# Tuning a minibinder for a Sphingobium STAS/SEC14 domain

The target is a STAS/SEC14 domain-containing protein from Sphingobium, or possibly one domain of it. Its site combines a helical surface with neighbouring loops. Nothing here is measured: the structures are computed, and every binding outcome is inferred from them.

Target sequence: MDKFDIVTEPAYKLIRATLSGFFDGATVAQFGRAVQMASAGMGCQSGEHLLLVDTTRCALQAQDVVGAFQALITDSPLKSKRIAIVTGSSLSRMQVRRILVRDQAMMFDNAADAEQWVLTGTLGAQAA

Starting binder, 64 residues: MEGVTVEEVKEYIYHNMGPEDKDELEKFFEEIKKESKNDQDMVDNLVKETGGEKLVLEFVEKNR

The predicted pose of the binder on its target:
Amino acid sequence: MDKFDIVTEPAYKLIRATLSGFFDGATVAQFGRAVQMASAGMGCQSGEHLLLVDTTRCALQAQDVVGAFQALITDSPLKSKRIAIVTGSSLSRMQVRRILVRDQAMMFDNAADAEQWVLTGTLGAQAA
Amino acid sequence: MEGVTVEEVKEYIYHNMGPEDKDELEKFFEEIKKESKNDQDMVDNLVKETGGEKLVLEFVEKNR
């Protein structure tokens, strides 16, 4: 049973993560380590990797899990340059809002807008 | 979802949300109520939004 899947695109220093179902604290920690390893594997220093997270298949998480995700954002050694999170439901958006506790992290209701912003830093405009 | 009340599903949702979400949750519940044909339909819609029917059942049974 896979709770998350990670794919990298080194040409863009991009980490694509797909999350599904329910997490617990141990699985959140596993996800955090996998992202750190992916960033290091691409040769990134802190602030260089881009992170695109698809949470559309996630269920409502427990409060301690939301806190664990929040802690990943604040405590990770290799910080993301930008984080884009795709959400699928009203309840999911409420929880993700509590997770997004830094600048350069944004929530989107569709993958296309999320990908454009994470890659370019711009909203709703075509990237050159 | 048979045998579960709207209020029991709401309790599950409140349990997993923070107090800062209360006002937005009330608006969400009103929206789902307007879209639902009856209480059973509302239960089904709320459970769908949680993505976790089994966890809703476990929570409801523990708190009865």
């Amino acid at each position: 049973m896979d709770k998350f899947d990670i794919v990298t695109e080194p040409a863009y220093k991009l980490i694509r993560a797909t999350l599904s179902g329910f997490f617990d604290g141990a699985t959140v920690a596993q996800f955090g380590r996998a992202v750190q390893m992916a960033s290091a594997g691409m040769g990134c220093q802190s602030g260089e990797h881009l992170l695109l997270v698809d949470t559309t298949r996630c269920a409502l998480q427990a409060q301690d899990v939301v806190g664990a995700f929040q802690a990943l954002i604040t405590d990770s050694p290799l910080k993301s340059k930008r984080i884009a999170i795709v959400t699928g439901s009203s309840l999911s958006r409420m929880q993700v809002r509590r997770i997004l506790v830094r600048d350069q992290a944004m929530m989107f209701d569709n993958a296309a807008d999320a990908e454009q912003w994470v890659l370019t830093g711009t909203l709703g405009a075509q990237a050159a | 979802m048979e045998g579960v009340t709207v209020e029991e599903v709401k309790e599950y949702i409140y349990h997993n949300m923070g107090p800062e979400d209360k006002d937005e949750l009330e608006k969400f519940f009103e929206e789902i109520k307007k879209e639902s044909k009856n209480d059973q339909d509302m239960v089904d819609n709320l459970v769908k939004e949680t993505g976790g029917e089994k966890l809703v059942l476990e929570f409801v049974e523990k708190n009865r």

The target's helices supply Gln63, Ser90, Leu91, Met94, Gln95, Arg97 and Arg98, while its loops supply Phe22, Thr56 through Ala62, and Ser89. Every swap is in the binder. Each candidate is built on and compared with the current lead, initially the starting design.

## Around target Leu91, Leu60 and Phe22

What does Glu49→Leu do in binder helix 3?

Prediction: The candidate binds much more weakly. Glutamate only grazes target Ser89, Ser90 and Leu91, and leucine still brushes Ser89 and Leu91. Such faint contacts do not explain the loss.

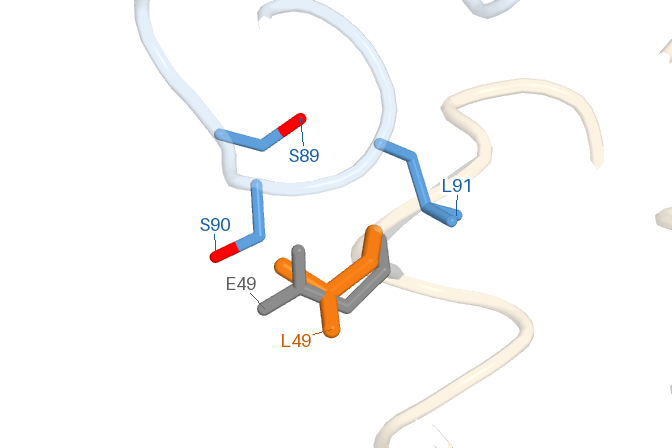
Glu49→Leu near target Ser89, Ser90 and Leu91, with the old side chain gray, the new one orange and target residues blue. In every panel, a dashed line is a polar contact in that particular model; the description keeps to bonds found in a majority of the models.

How does Asn16→Gln fare in helix 1?

Prediction: The effect is negative. Both residues rest against target Leu60, and glutamine adds a hydrogen bond to its backbone. However, the binder backbone here loses its hydrogen bonds to target Gln95 and Arg98, which may be worth more.

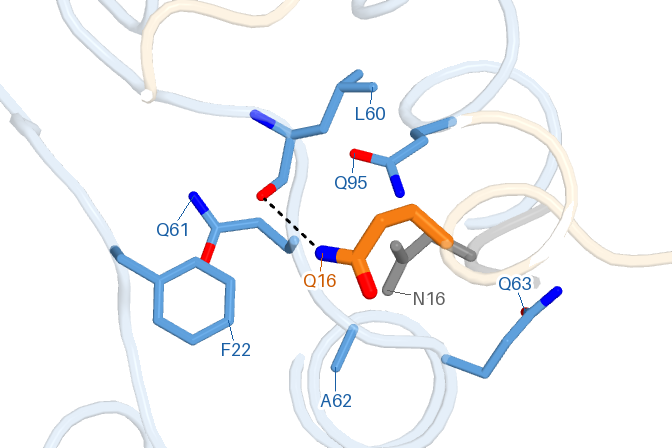
Asn16→Gln with target Leu60, Gln63 and Gln95.

What happens with Ile13→Ser in helix 1 plus Glu20→His in helix 2?

Prediction: Binding is far weaker, with no reliable placement on the target. In the current lead, Ile13 covers target Leu91 and Glu20 lies along target Arg98. Serine may be a poor partner for leucine, but the two swaps cannot be separated.

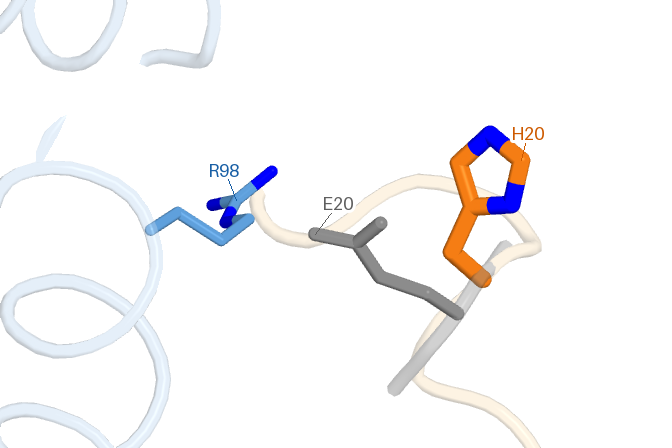
Glu20→His beside target Arg98, with the variant laid onto the earlier design's pose.

What about Leu55→Glu in helix 4?

Prediction: This candidate binds more tightly and becomes the current lead. Leucine and glutamate both lean on target Phe22, so the contacts leave the gain unexplained. Glutamate may suit a partly exposed spot, offering carbon atoms to the ring and its charge to water.

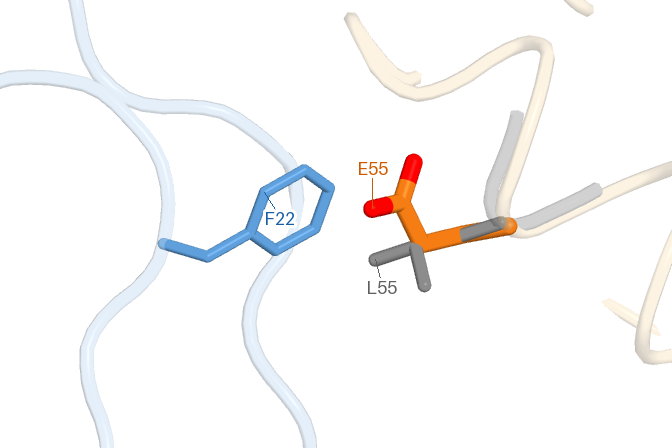
Leu55→Glu beside target Phe22.

## Between target Leu60 and Met94

How does Met17→His affect the loop after helix 1?

Prediction: It weakens binding. Methionine sits against target Met94 and Gln95, whereas histidine meets Leu60, Leu91 and Met94. Binder Phe28 also loses touch with target Met94, suggesting that a rigid, polar ring fits this greasy patch less well than a flexible chain.

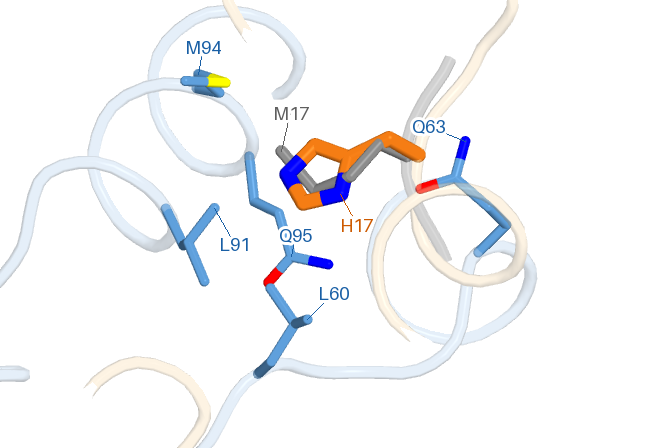
Met17→His among target Leu60, Leu91, Met94 and Gln95.

What follows from Tyr12→Phe in helix 1?

Prediction: The candidate binds more weakly. Tyrosine skims target Phe22 and Leu60, and phenylalanine skims only Leu60, although binder Met17 now reaches Leu60 too. The missing hydroxyl seems to matter, for reasons these contacts do not reveal.

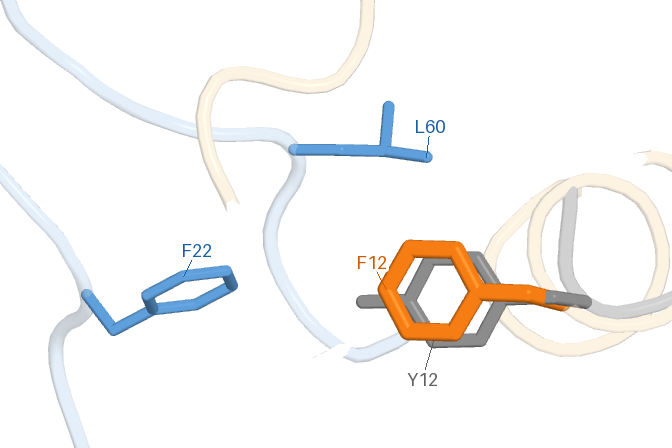
Tyr12→Phe near target Phe22 and Leu60.

And Thr50→Ser in helix 3?

Prediction: The effect on binding is negative. The backbone-to-backbone hydrogen bond with target Leu60 survives, serine nestles against that leucine, and binder Met17 gains target Leu60 and Leu91. Extra contacts thus bring no benefit. Threonine's branched shape may help set the local geometry.

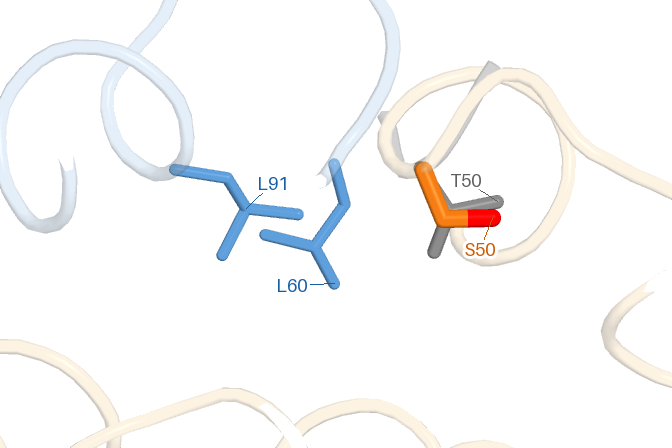
Thr50→Ser with target Leu60 and Leu91.

What does Asn16→Met do?

Prediction: Binding is essentially unchanged, and Asn16 stays. Methionine extends the contact from target Leu60 to Gln61 and Ala62, while binder Met17 gains target Leu60 and binder Glu49 hydrogen-bonds to target Leu91's backbone. Unlike glutamine, methionine preserves the binder's backbone bond to target Gln95, which may be why it is tolerated.

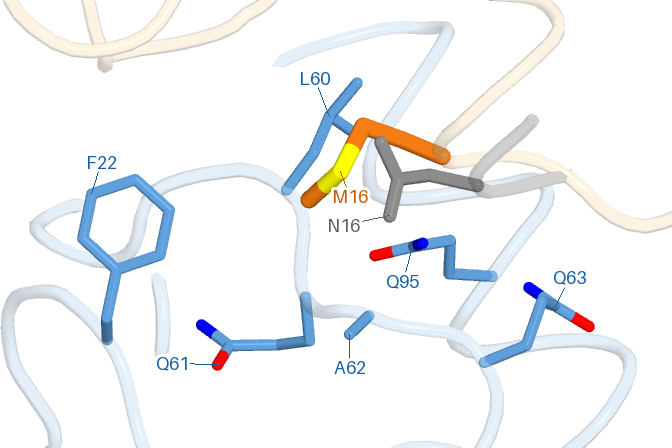
Asn16→Met alongside target Leu60, Gln61, Ala62, Gln63 and Gln95.

## Binder helix 2 and its surroundings

How do Phe28→Ser in helix 2 and Gly52→Leu in the loop after helix 3 fare together?

Prediction: The effect is strongly negative, and the binder's position becomes uncertain. Phe28 normally spans target Ser90, Leu91 and Met94, while Gly52 just brushes target Phe22. Removing the ring could strip that patch of cover, or leucine could strain the loop.

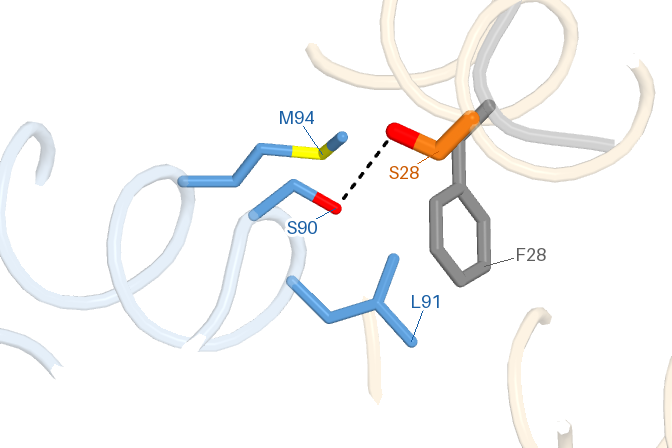
Phe28→Ser with target Ser90, Leu91 and Met94.

What comes of Glu24→Pro in helix 2?

Prediction: Binding stays about the same, so Glu24 remains. Proline keeps the contact with target Met94 but gives up the salt bridge to target Arg97, while binder Met17 picks up target Leu60 and Leu91. The bridge appears dispensable, or its loss is offset.

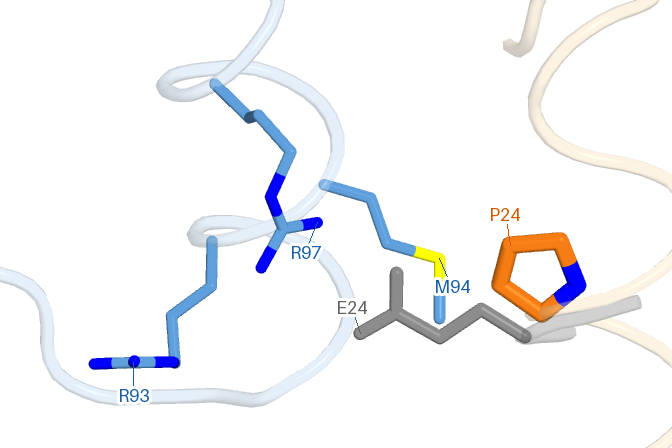
Glu24→Pro near target Met94 and Arg97.

What if Glu20→Asp is paired with Thr50→Ala?

Prediction: The pair binds more weakly. The shorter aspartate loses glutamate's packing and salt bridge with target Arg98. Alanine keeps the backbone bond to target Leu60 and rests against it, but like serine it lacks threonine's branch. Either swap could be responsible.

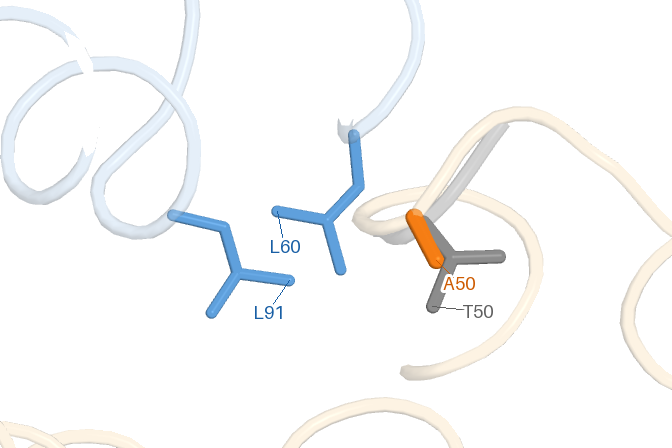
Thr50→Ala with target Leu60 and Leu91.

How about Gly18→His, in the loop before helix 2, with Glu20→Lys?

Prediction: Binding is tighter, and both swaps carry forward in the current lead. Where glycine hardly reaches target Gln63, histidine lies against Gln63 and Arg98. Lysine stays alongside target Arg98 without the salt bridge, and binder Met17 gains target Leu60. The added packing may outweigh the lost charge pair, though neither swap is tested alone.

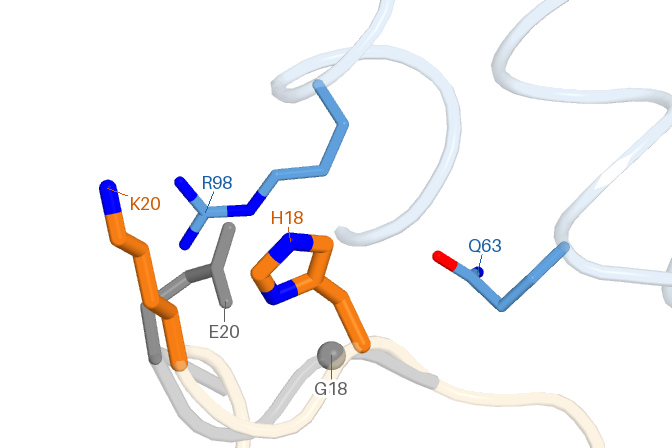
Gly18→His and Glu20→Lys near target Gln63 and Arg98.

What is the result of Tyr12→Ser with Phe28→Gly?

Prediction: The candidate binds far more weakly and has no dependable pose. It sheds both the ring grazing target Phe22 and Leu60 and the ring covering target Ser90, Leu91 and Met94. Glycine may also loosen helix 2.

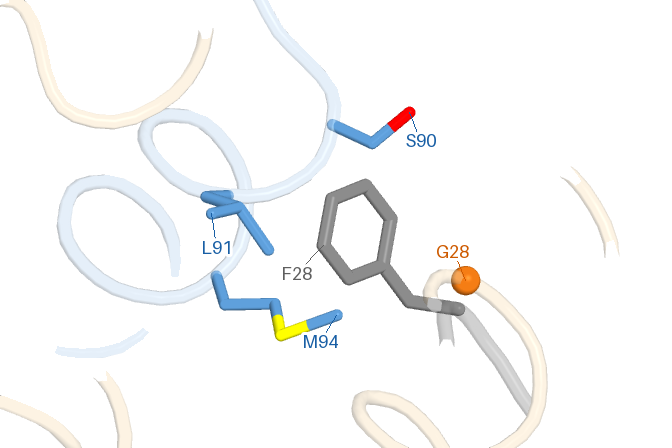
Phe28→Gly with target Ser90, Leu91 and Met94.

What does Lys20→Val do?

Prediction: There is little difference, and Lys20 is kept. Lysine lies along target Arg98, whereas valine makes no lasting contact with the target. This suggests that position 20 contributes little, and hints that His18 matters more in the earlier pair.

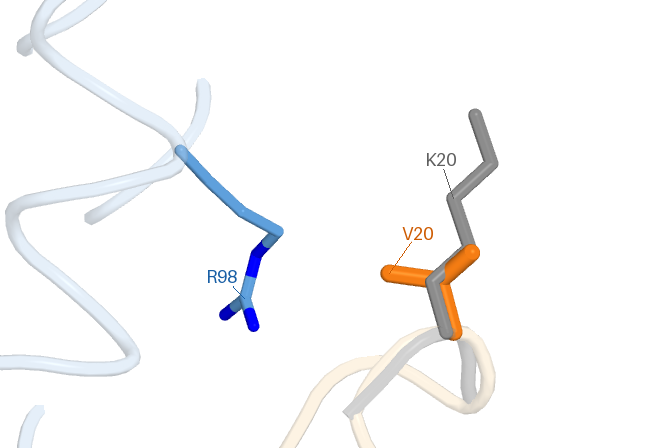
Lys20→Val beside target Arg98.

## Along the target's Leu91 to Arg98 helix

What happens when Asp21→Lys joins Leu25→Arg in helix 2?

Prediction: Binding drops sharply, and no trustworthy pose emerges. In the current lead both residues touch target Met94, and Asp21 forms a salt bridge with target Arg98. The swaps remove that bridge and bring positive charges toward an arginine-bearing helix, so repulsion and lost hydrophobic packing are both plausible.

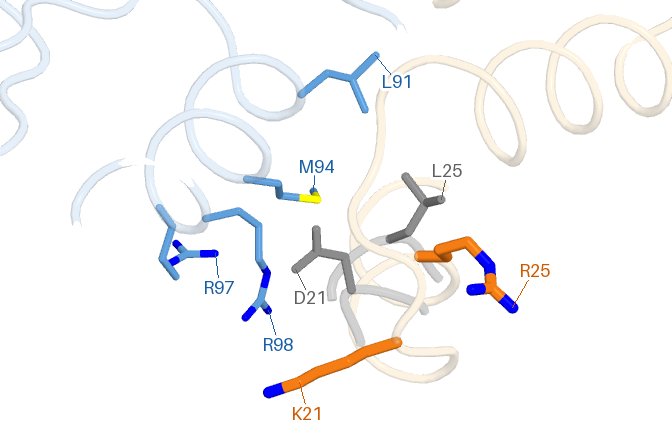
Asp21→Lys and Leu25→Arg near target Met94, Arg97 and Arg98, with the variant laid onto the earlier design's pose.

How does Tyr12→Ala fare with Phe28→Tyr?

Prediction: Together they bind much more weakly. Alanine loses the light touch on target Phe22 and Leu60, while the new tyrosine still covers target Ser90, Leu91 and Met94. Its hydroxyl might be unwelcome there, but losing Tyr12 could be enough, since even phenylalanine falls short at that position.

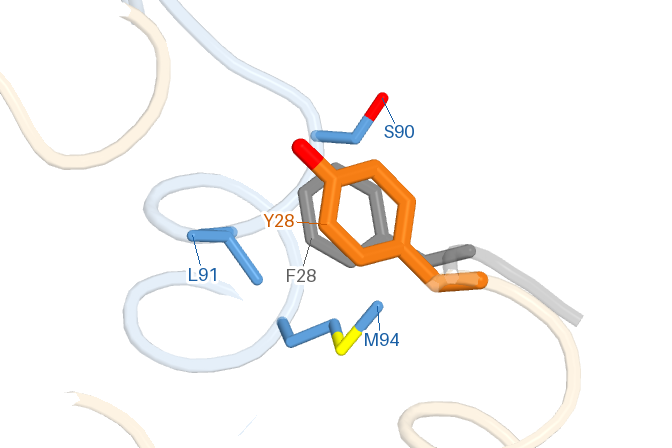
Phe28→Tyr against target Ser90, Leu91 and Met94.

What about Asp21→Tyr with Glu55→Gln?

Prediction: The effect is heavily negative. Tyrosine contacts target Met94, Arg97 and Arg98 and hydrogen-bonds to Met94's backbone, but the Arg98 salt bridge is gone. Glutamine still meets target Phe22. Binder Phe28 loses target Met94 and binder Glu49 loses target Leu91, so the bulky ring may displace its neighbours, though losing either negative charge could also count.

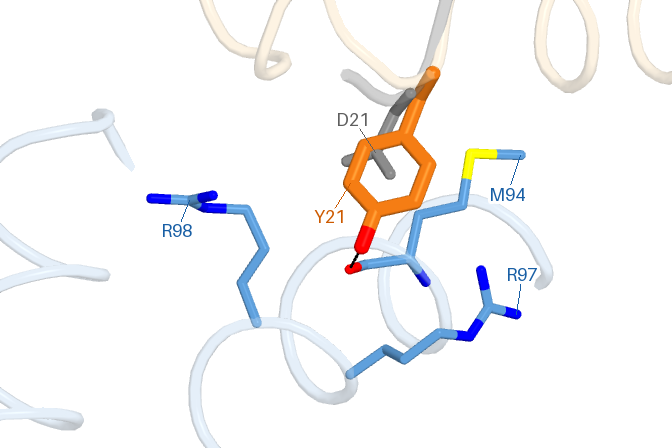
Asp21→Tyr with target Met94, Arg97 and Arg98.

## Binder helix 3 and the adjoining loop

What does Glu49→Val do?

Prediction: Binding is much weaker, and the binder cannot be placed with confidence. Glutamate rests on target Leu91 in the current lead. Leucine also fares badly here, so this position may need glutamate's reach or polar tip, despite its hydrophobic neighbour.

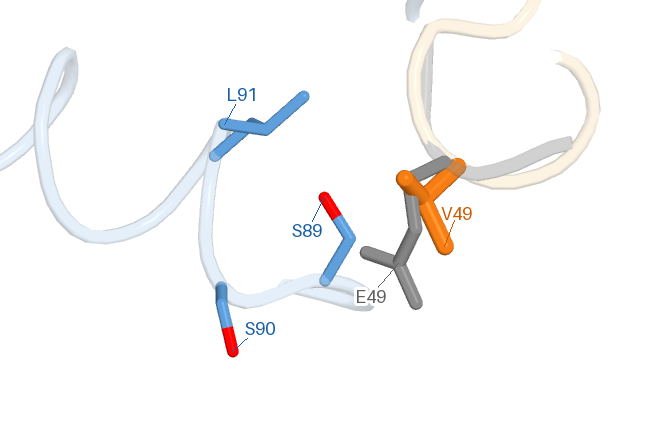
Glu49→Val near target Ser89, Ser90 and Leu91, with the variant laid onto the earlier design's pose.

What follows from Gly51→Asn in the loop after helix 3?

Prediction: The candidate binds more tightly and takes over as the current lead. Glycine merely brushes target Ala59. Asparagine settles against target Cys58 and hydrogen-bonds to the backbones of Arg57 and Cys58. Its amide probably helps by satisfying exposed backbone groups in that loop.

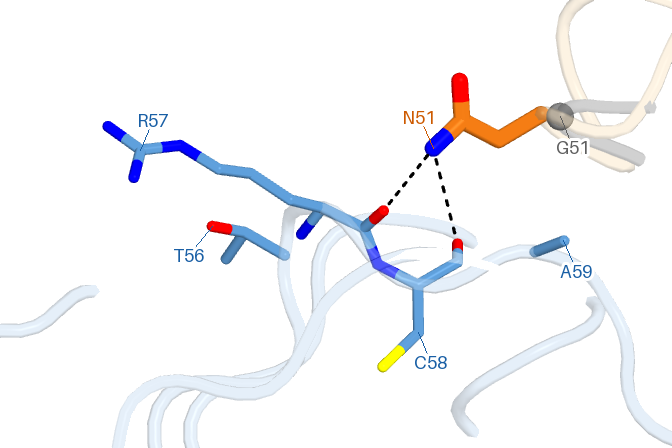
Gly51→Asn beside target Arg57, Cys58 and Ala59.

## What this target wants from a binder

The best design overall carries Leu55→Glu, Gly18→His, Glu20→Lys and Gly51→Asn. It is predicted to bind much more tightly than the start, with a confidently modelled interface.

Final sequence: MEGVTVEEVKEYIYHNMHPKDKDELEKFFEEIKKESKNDQDMVDNLVKETNGEKEVLEFVEKNR

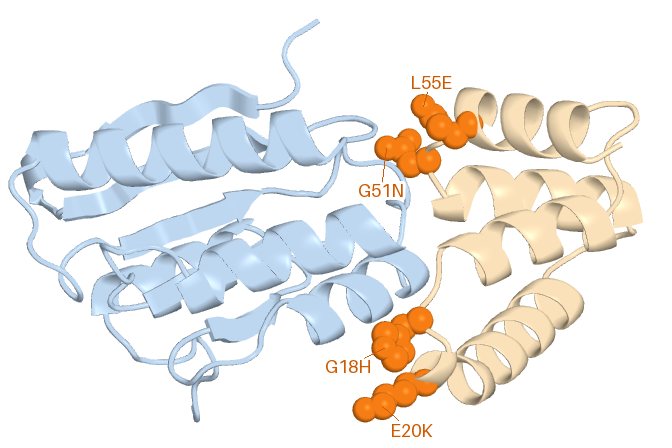
The final complex, with the target pale blue, the binder pale orange and side chains that differ from the start as orange spheres.

The predictions favor a hydrophobic centre, with binder Ile13, Met17, Leu25 and Phe28 covering target Leu60, Leu91 and Met94. Of these, only Met17 is tested alone, so the case for the others rests on contacts and paired swaps.

Along the target's loops, they favor binder Thr50 with its backbone bond to target Leu60, and the amide of Asn51 facing the backbone of target Arg57 and Cys58. Binder position 16 accepts asparagine or methionine, both of which keep the backbone bond to target Gln95. Among the residues tried, tyrosine is preferred at binder position 12, and glutamate at positions 49 and 55.

Beside target Arg98, the predictions favor a short, acidic residue at binder position 21 and probably histidine at 18. Binder positions 20 and 24 look more forgiving.

They argue against shrinking the central hydrophobic side chains, placing histidine at 17, trimming Thr50, making position 49 greasy, or putting positive charges at 21 and 25 together. Additional contacts alone do not ensure tighter predicted binding.